Researcher: The target is a UPAR/Ly6 domain-containing protein from deer (Cervidae), possibly just one domain of it: MILLPIVLMTLECFQCYRVNASGVCESRGGTCQTKENQQCFLRKIYEGGKLSYGHQGCSQLCIPMKLFNLNITVEYKCCQDSPLCNKF

The starting binder is a nanobody: QVQLQESGGGLVQAGGSLRLSCAASGSLSRIVLSGWYRQAPGKQRELVAAILEEDLTFYANSVKGRFTISRDNAANTVYLQMNSLKPEDTAVYYCNVIDDDDDYSEYSYWGQGTQVTVSS

Co-folded model of the target and the binder:
């Protein structure tokens, strides 16, 4: 009987509920493993053109975008090219 | 299982108004973003409006001043008030909700869409 290797189609991502402007996770941080149809995500919130806080994690159907409202910008990035690609 | 149900679409004359609703059925843990997207025939789906957990709102330039997104957390419902409608607003409108499960994962849910048709 030939054992076929199991190819794990998962990706390790940074997981942080709230990353501060200095890039430090203020919550209990860690990592998550992507599940079916997930990518790593990175969400940055800028206030007055300056980085204020962000979020990191695993997300299903992640869609990259930028949102603008007056003094606030929210940047969504998605990646799946390498482990921990969602660095802040 | 979470399902999103859009309502409020239809046919309206230019200059008119519609109010879209998106009600979530099932259990959501913590909604981090609710949004409305639209797709006209032959075009890519585009963001129309979004409201984040902190009640920060965002609008596409083409709808600023005419559309208002809002949310009723008790009813798990997000709304899009569309005023001063134009024929170029004609599209299928989709509701999107991003929920943060307490397992450190975000899950994105989409409704099936509601048609908005603005006649000249």
């Amino acid at each position: 009987m030939i054992l076929l290797p199991i190819v794990l189609m998962t990706l390790e991502c940074f997981q942080c509920y709230r990353v501060n402007a200095s890039g430090v996770c203020e919550s209990r941080g860690g990592t998550c493993q992507t599940k079916e149809n997930q990518q790593c995500f990175l969400r940055k919130i800028y206030e007055g053109g300056k980085l204020s806080y962000g979020h990191q994690g695993c997300s299903q159907l992640c869609i990259p975008m930028k949102l603008f409202n007056l003094n606030i910008t929210v940047e969504y990035k998605c990646c799946q090219d390498s482990p921990l690609c969602n660095k802040f | 299982q979470v399902q999103l149900q859009e309502s409020g679409g239809g046919l309206v004359q230019a200059g008119g108004s519609l109010r879209l609703s998106c009600a979530a059925s099932g259990s959501l843990s913590r909604i981090v973003l609710s949004g409305w997207y639209r797709q006209a025939p032959g075009k890519q789906r585009e963001l129309v409006a979004a409201i984040l957990e902190e009640d920060l709102t965002f609008y596409a330039n083409s709808v600023k001043g005419r559309f208002t997104i809002s949310r009723d957390n008790a009813a798990n419902t997000v709304y899009l008030q569309m005023n001063s409608l134009k024929p170029e607003d004609t599209a299928v409108y989709y509701c999107n909700v991003i929920d943060d499960d307490d397992d450190y994962s975000e899950y994105s849910y989409w409704g099936q869409g509601t048609q908005v048709t603005v006649s000249s």

How does it sit?

Modeller: It has no reliably predicted position on the target. Every structure and outcome here comes from computation rather than from an experiment. Numbering runs sequentially along each chain, without an antibody scheme. Each trial changes the incumbent, the best nanobody so far.

Researcher: Does Arg30Ala do anything to binding?

Modeller: Not really, it is predicted to be neutral. It trims a long, positive CDR1 side chain to a methyl group, but neither version settles on the target, so there are no contacts to compare. The start remains the incumbent.

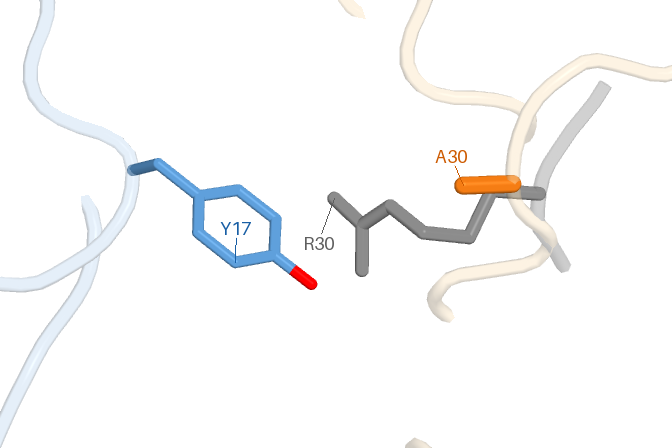
Arg30Ala with target Tyr17, showing the old side chain in gray, the new in orange and target residues in blue. Throughout, dashed lines are the polar contacts of just the one model drawn; only those that persist from model to model count as bonds in the text.

Researcher: Which binds more tightly, the Tyr104Asn variant or the incumbent?

Modeller: Neither; they look equivalent in the predictions. Replacing this CDR3 ring with a small amide leaves the placement uncertain, and Tyr104 stays.

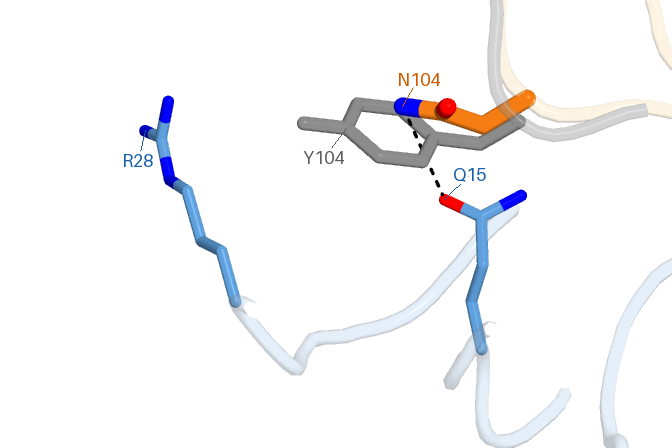
Tyr104Asn with target Gln15 and Arg28.

Researcher: Do Asp100Arg and Ser108Phe together hold the target more firmly?

Modeller: Yes, more firmly in the prediction, and both enter the incumbent. A definite pose appears, involving both CDR3 positions. Phe108 forms a backbone hydrogen bond with target Gln60 and rests against Leu61, Cys62, Ile63, Met65 and Tyr76, a largely nonpolar patch suited to its ring. Arg100 lies against target Tyr17, though near the like charge of Arg43. The credit belongs to the pair.

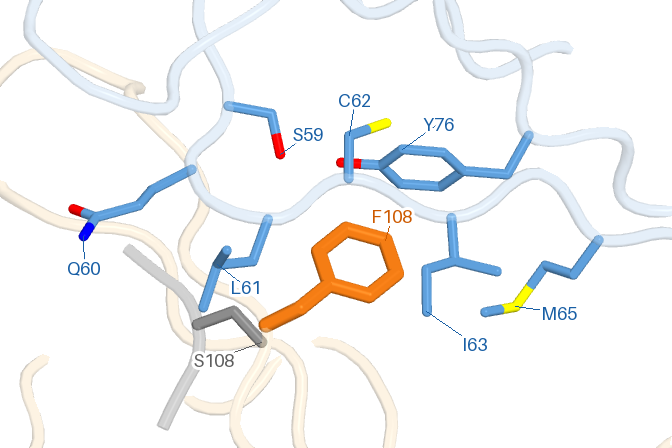
Ser108Phe with target Leu61, Cys62, Ile63, Met65 and Tyr76.

Researcher: After Leu52Val and Phe108Gln, does binding go down?

Modeller: Yes, predicted binding goes down, so neither is kept. CDR2 position 52 only grazes the target either way. Gln108 keeps the backbone bond and adds a hydrogen bond to target Leu61's backbone, but loses Cys62, Met65 and Tyr76. Binder Leu33 and Ala50 also leave target Leu67, and Leu33 leaves Met65. Reduced nonpolar packing is a plausible cause, though neither change is isolated.

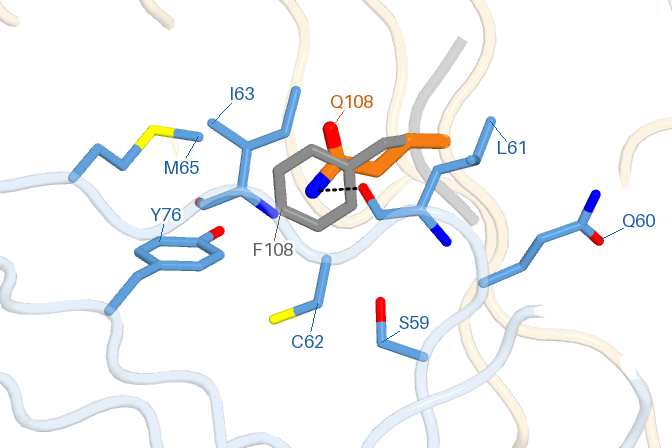
Phe108Gln with target Gln60, Leu61, Ile63, Met65 and Tyr76.

Researcher: Does Glu106Phe affect binding?

Modeller: Yes, it is predicted to weaken it greatly, and Glu106 stays. This CDR3 glutamate forms a salt bridge with target Arg43, hydrogen bonds to Tyr76 and lies against Phe41 and Tyr76, while its backbone bonds to Cys58, Ser59 and Gln60. With phenylalanine, no dependable pose remains, probably because a bulky, uncharged ring cannot replace the carboxylate.

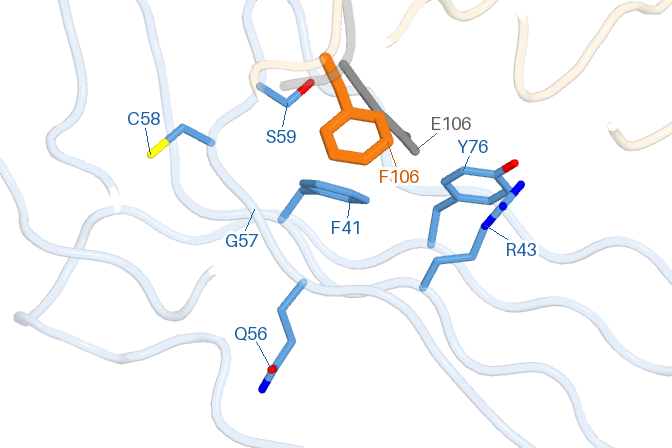
Glu106Phe with target Phe41, Arg43 and Tyr76.

Researcher: Between the Ser105Thr variant and the incumbent, which binds more tightly?

Modeller: The variant, by a large predicted margin, and it becomes the incumbent. Ser105 in CDR3 just brushes target Cys58; threonine also brushes Gln38 and Ser59. Such light contacts hardly explain the gain. Threonine favors extended backbones, so it may steady the stretch that pairs with the target's strand.

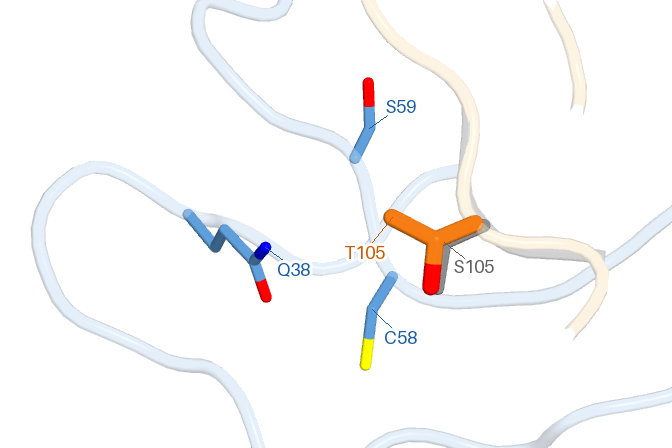
Ser105Thr with target Gln38, Cys58 and Ser59.

Researcher: Does Glu106Asp leave the target more firmly bound?

Modeller: No, far less firmly in the prediction, so it is dropped. Aspartate keeps the charge, the backbone bonds and the hydrogen bond to target Tyr76, but the salt bridge to Arg43 is gone. Binder Leu33 also loses target Leu67 and Ile98 loses Tyr76, although Tyr104 gains Gln15. One methylene shorter, the acid apparently cannot reach the arginine.

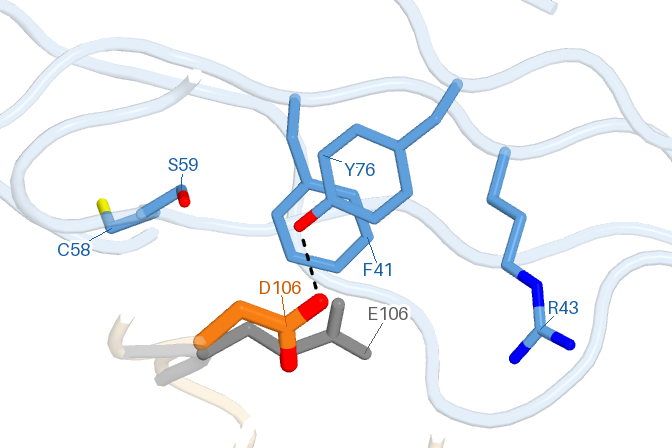
Glu106Asp with target Phe41, Arg43, Ser59 and Tyr76.

Researcher: With Arg30Met and Arg100Leu, does binding fall?

Modeller: Yes, predicted binding falls sharply, and both arginines stay. Met30 reaches target Tyr17, where Arg30 has no stable contact. Leu100 still lies on Tyr17 and removes the like charge near Arg43. Yet binder Tyr104 loses that tyrosine, Asp103 loses its backbone bond to target Gln15, and Leu33 loses Leu67. The new side chains may disturb the loop's seating, but neither can be blamed alone.

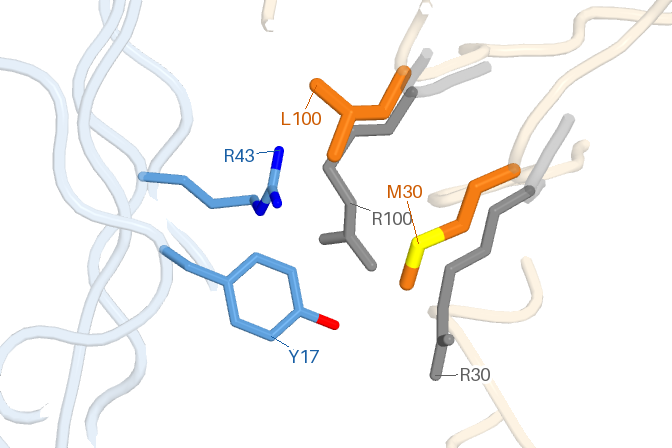
Arg30Met and Arg100Leu with target Tyr17 and Arg43.

Researcher: Do Glu106Ile and Tyr107Phe alter binding?

Modeller: Yes, they weaken predicted binding greatly and are discarded. Isoleucine removes the charge that pairs with target Arg43, while phenylalanine removes the hydroxyl from a CDR3 ring resting on target Gln60. The pose becomes uncertain. Earlier results make the missing glutamate the likelier cause, but the effects are not separated.

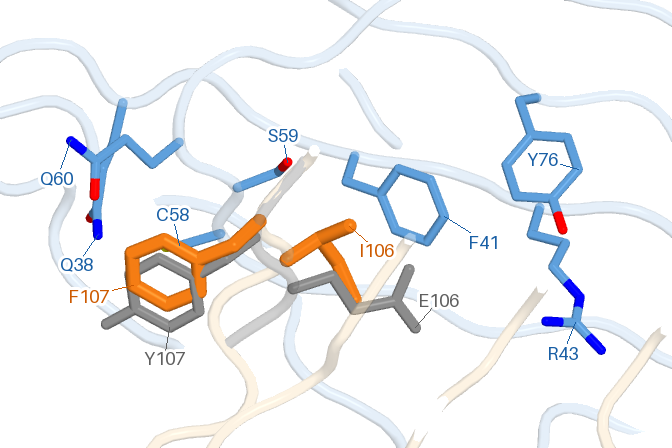
Glu106Ile and Tyr107Phe with target Phe41, Arg43, Gln60 and Tyr76.

Researcher: Which holds the target more tightly, the Leu52Ala variant or the incumbent?

Modeller: Neither; their predicted binding is about equal, and Leu52 stays. The leucine now rests on target Val74, while alanine makes no lasting contact. That packing seems dispensable, which points toward Phe108Gln as the costlier change in the earlier pair.

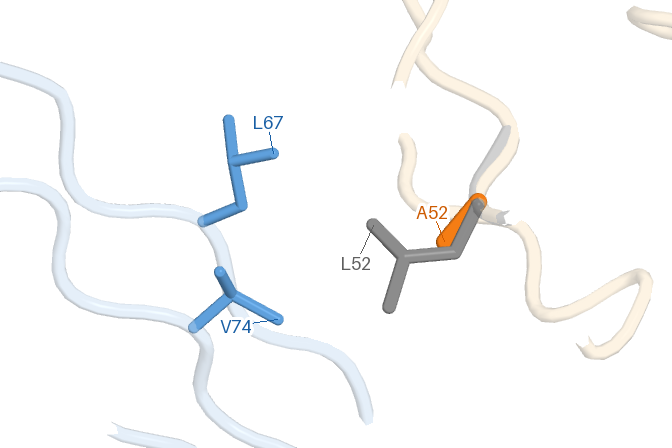
Leu52Ala with target Leu67 and Val74.

Researcher: Is the target held more firmly with Asp103Ile?

Modeller: No, it is predicted to be held far less firmly, so Asp103 stays. This CDR3 residue bonds to target Gln15 through its backbone, which isoleucine could in principle also do, yet the variant has no trustworthy pose. The contacts don't explain that; perhaps the branched, nonpolar side chain distorts the loop.

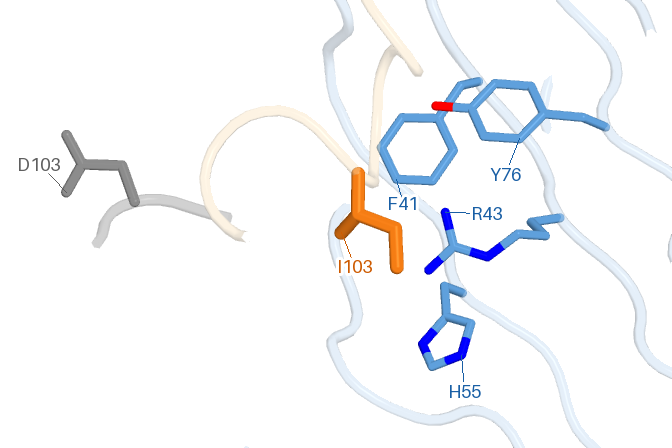
Asp103Ile, laid onto the earlier design's pose, with target Phe41, Arg43, His55 and Tyr76.

Researcher: Does binding drop after Phe58Ala?

Modeller: Yes, it drops steeply in the prediction, and the change is rejected. Binder Phe58 in CDR2 sits against target Leu67, Phe68, Asn69, Ile72 and Val74. Alanine merely skims Phe68 and Asn69, and a new contact between binder Tyr104 and target Gln15 does not compensate. This mostly hydrophobic patch seems to need a large nonpolar partner.

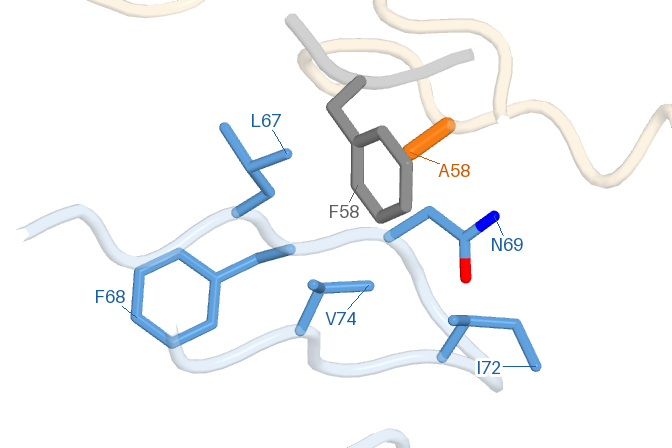
Phe58Ala with target Leu67, Phe68, Asn69, Ile72 and Val74.

Researcher: Does Glu106Thr make any difference to binding?

Modeller: Yes, a large predicted weakening, so the incumbent stands. Threonine can hydrogen bond, but it is short and uncharged, and no reliable pose survives. All the replacements tried here suggest that target Arg43 needs both glutamate's charge and its reach.

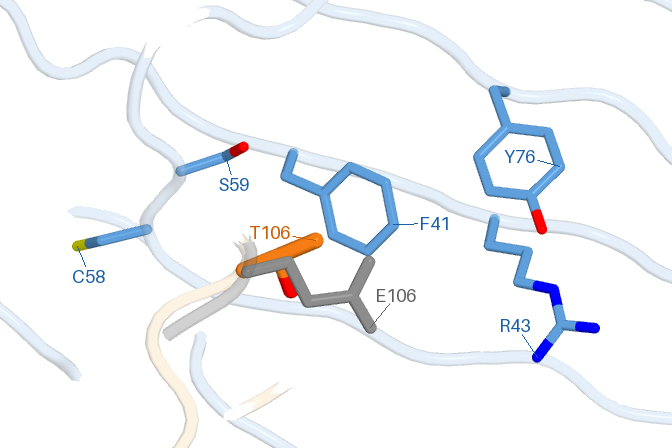
Glu106Thr with target Phe41, Arg43 and Tyr76.

Researcher: Compare the Glu53Asp variant with the incumbent: which binds more tightly?

Modeller: The variant is predicted to, and it is carried forward. Glu53 in CDR2 has no consistent contact, while the shorter aspartate lightly touches the target's Tyr53. Binder Glu106 meanwhile loses its packing against target Tyr76. These small shifts offer no clear reason for the gain.

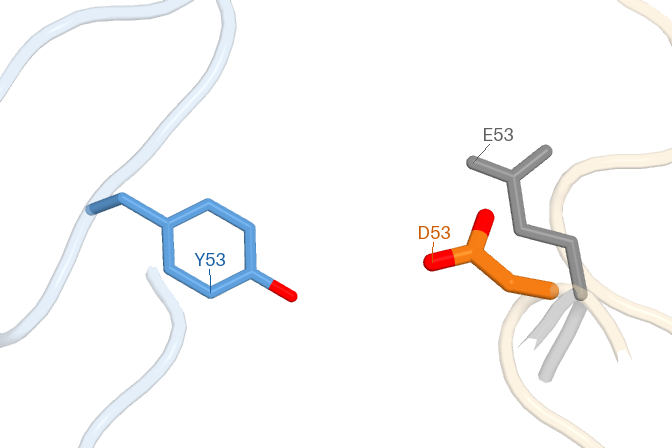
Glu53Asp with target Tyr53.

Researcher: Does Phe58Tyr give a firmer hold on the target?

Modeller: No, the predicted hold is far weaker, and Phe58 stays. Adding just a hydroxyl to the ring lying against target Leu67, Phe68, Ile72 and Val74 leaves the pose unresolved. The patch may lack room or a hydrogen-bonding partner for it. Together with the alanine result, this suggests that both size and nonpolar character matter.

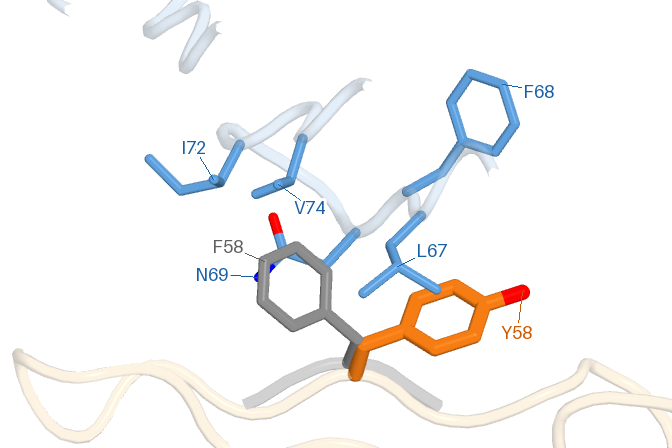
Phe58Tyr with target Leu67, Phe68, Asn69, Ile72 and Val74.

Researcher: After Leu33Ile, does binding go down?

Modeller: No, predicted binding goes up instead, giving a new incumbent. Leu33 in CDR1 rests on target Leu67. Isoleucine keeps that contact and adds Met65, which binder Ile98 now meets too. With the same size but different branching, it probably fits this nonpolar surface more snugly.

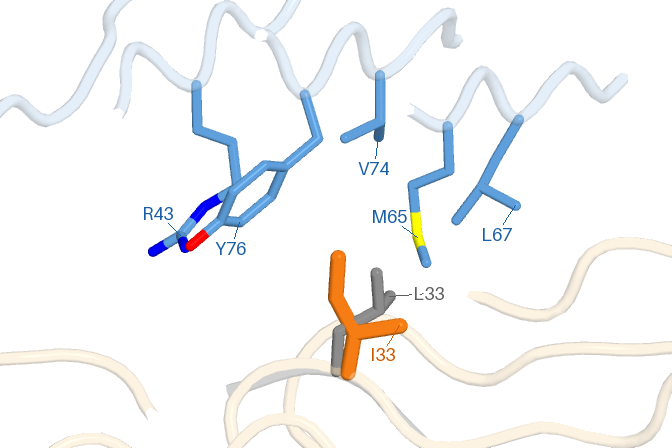
Leu33Ile with target Met65 and Leu67.

Researcher: Does Phe108Arg do anything to binding?

Modeller: Yes, it is predicted to weaken it severely, and it is not kept. Arginine retains the backbone bond to target Gln60 and contact with Ile63, even bonding to Ile63's backbone, but gives up Leu61, Cys62 and Tyr76. Binder Ile33 loses target Leu67, Ile98 loses Met65, and Glu106 loses its backbone bond to Ser59. As with glutamine, an extra hydrogen bond seems a poor exchange for the ring's packing.

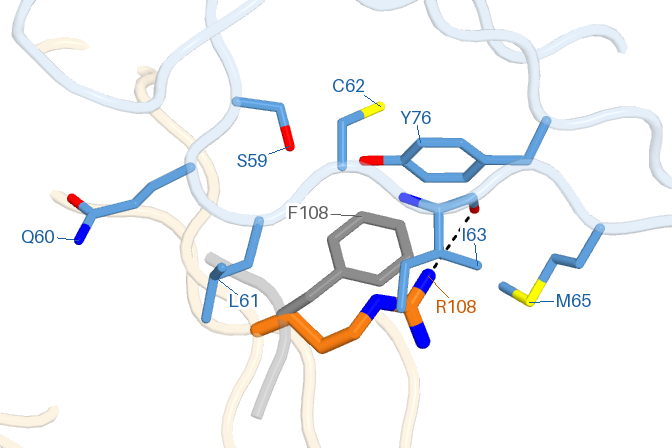
Phe108Arg with target Gln60, Leu61, Cys62, Ile63 and Tyr76.

Researcher: Which design is best overall?

Modeller: The one carrying Leu33Ile, Glu53Asp, Asp100Arg, Ser105Thr and Ser108Phe. It has a confidently modelled interface and far better predicted binding than the start. Its sequence is: QVQLQESGGGLVQAGGSLRLSCAASGSLSRIVISGWYRQAPGKQRELVAAILDEDLTFYANSVKGRFTISRDNAANTVYLQMNSLKPEDTAVYYCNVIDRDDDYTEYFYWGQGTQVTVSS

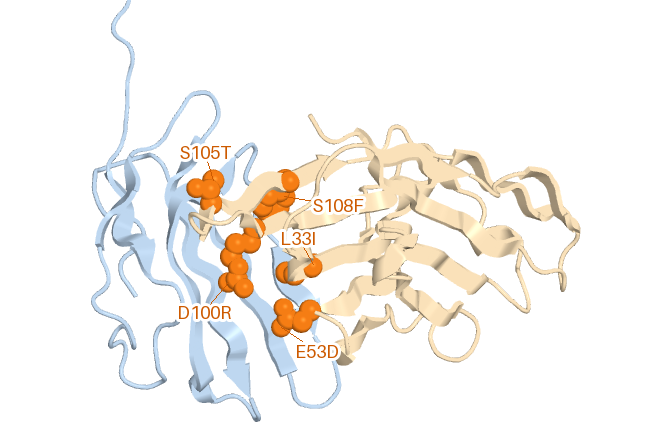
The final complex, with the target pale blue, the binder pale orange and side chains that differ from the start as orange spheres.

Researcher: What does this target want from a binder?

Modeller: The predictions favor a CDR3 whose backbone pairs with the target's strand from Cys58 to Gln60. Along it, they favor threonine at binder position 105, glutamate at 106 to reach target Arg43 and Tyr76, and phenylalanine at 108 against Leu61, Cys62, Ile63 and Tyr76. Nearby, binder Arg100 and Tyr104 lie on target Tyr17, and Asp103 bonds to Gln15.

They also favor nonpolar cover for the target's surface from Met65 to Val74, through isoleucine at binder position 33 and phenylalanine at 58, supported by Leu47, Ala50 and Ile98. Aspartate is preferred to glutamate at 53 for unclear reasons, and 52 tolerates a smaller residue.

They weigh against shortening or neutralizing Glu106, putting polar or charged side chains at 108, shrinking Phe58 or adding a hydroxyl to it, placing isoleucine at 103, and swapping Arg30 and Arg100 together for nonpolar residues.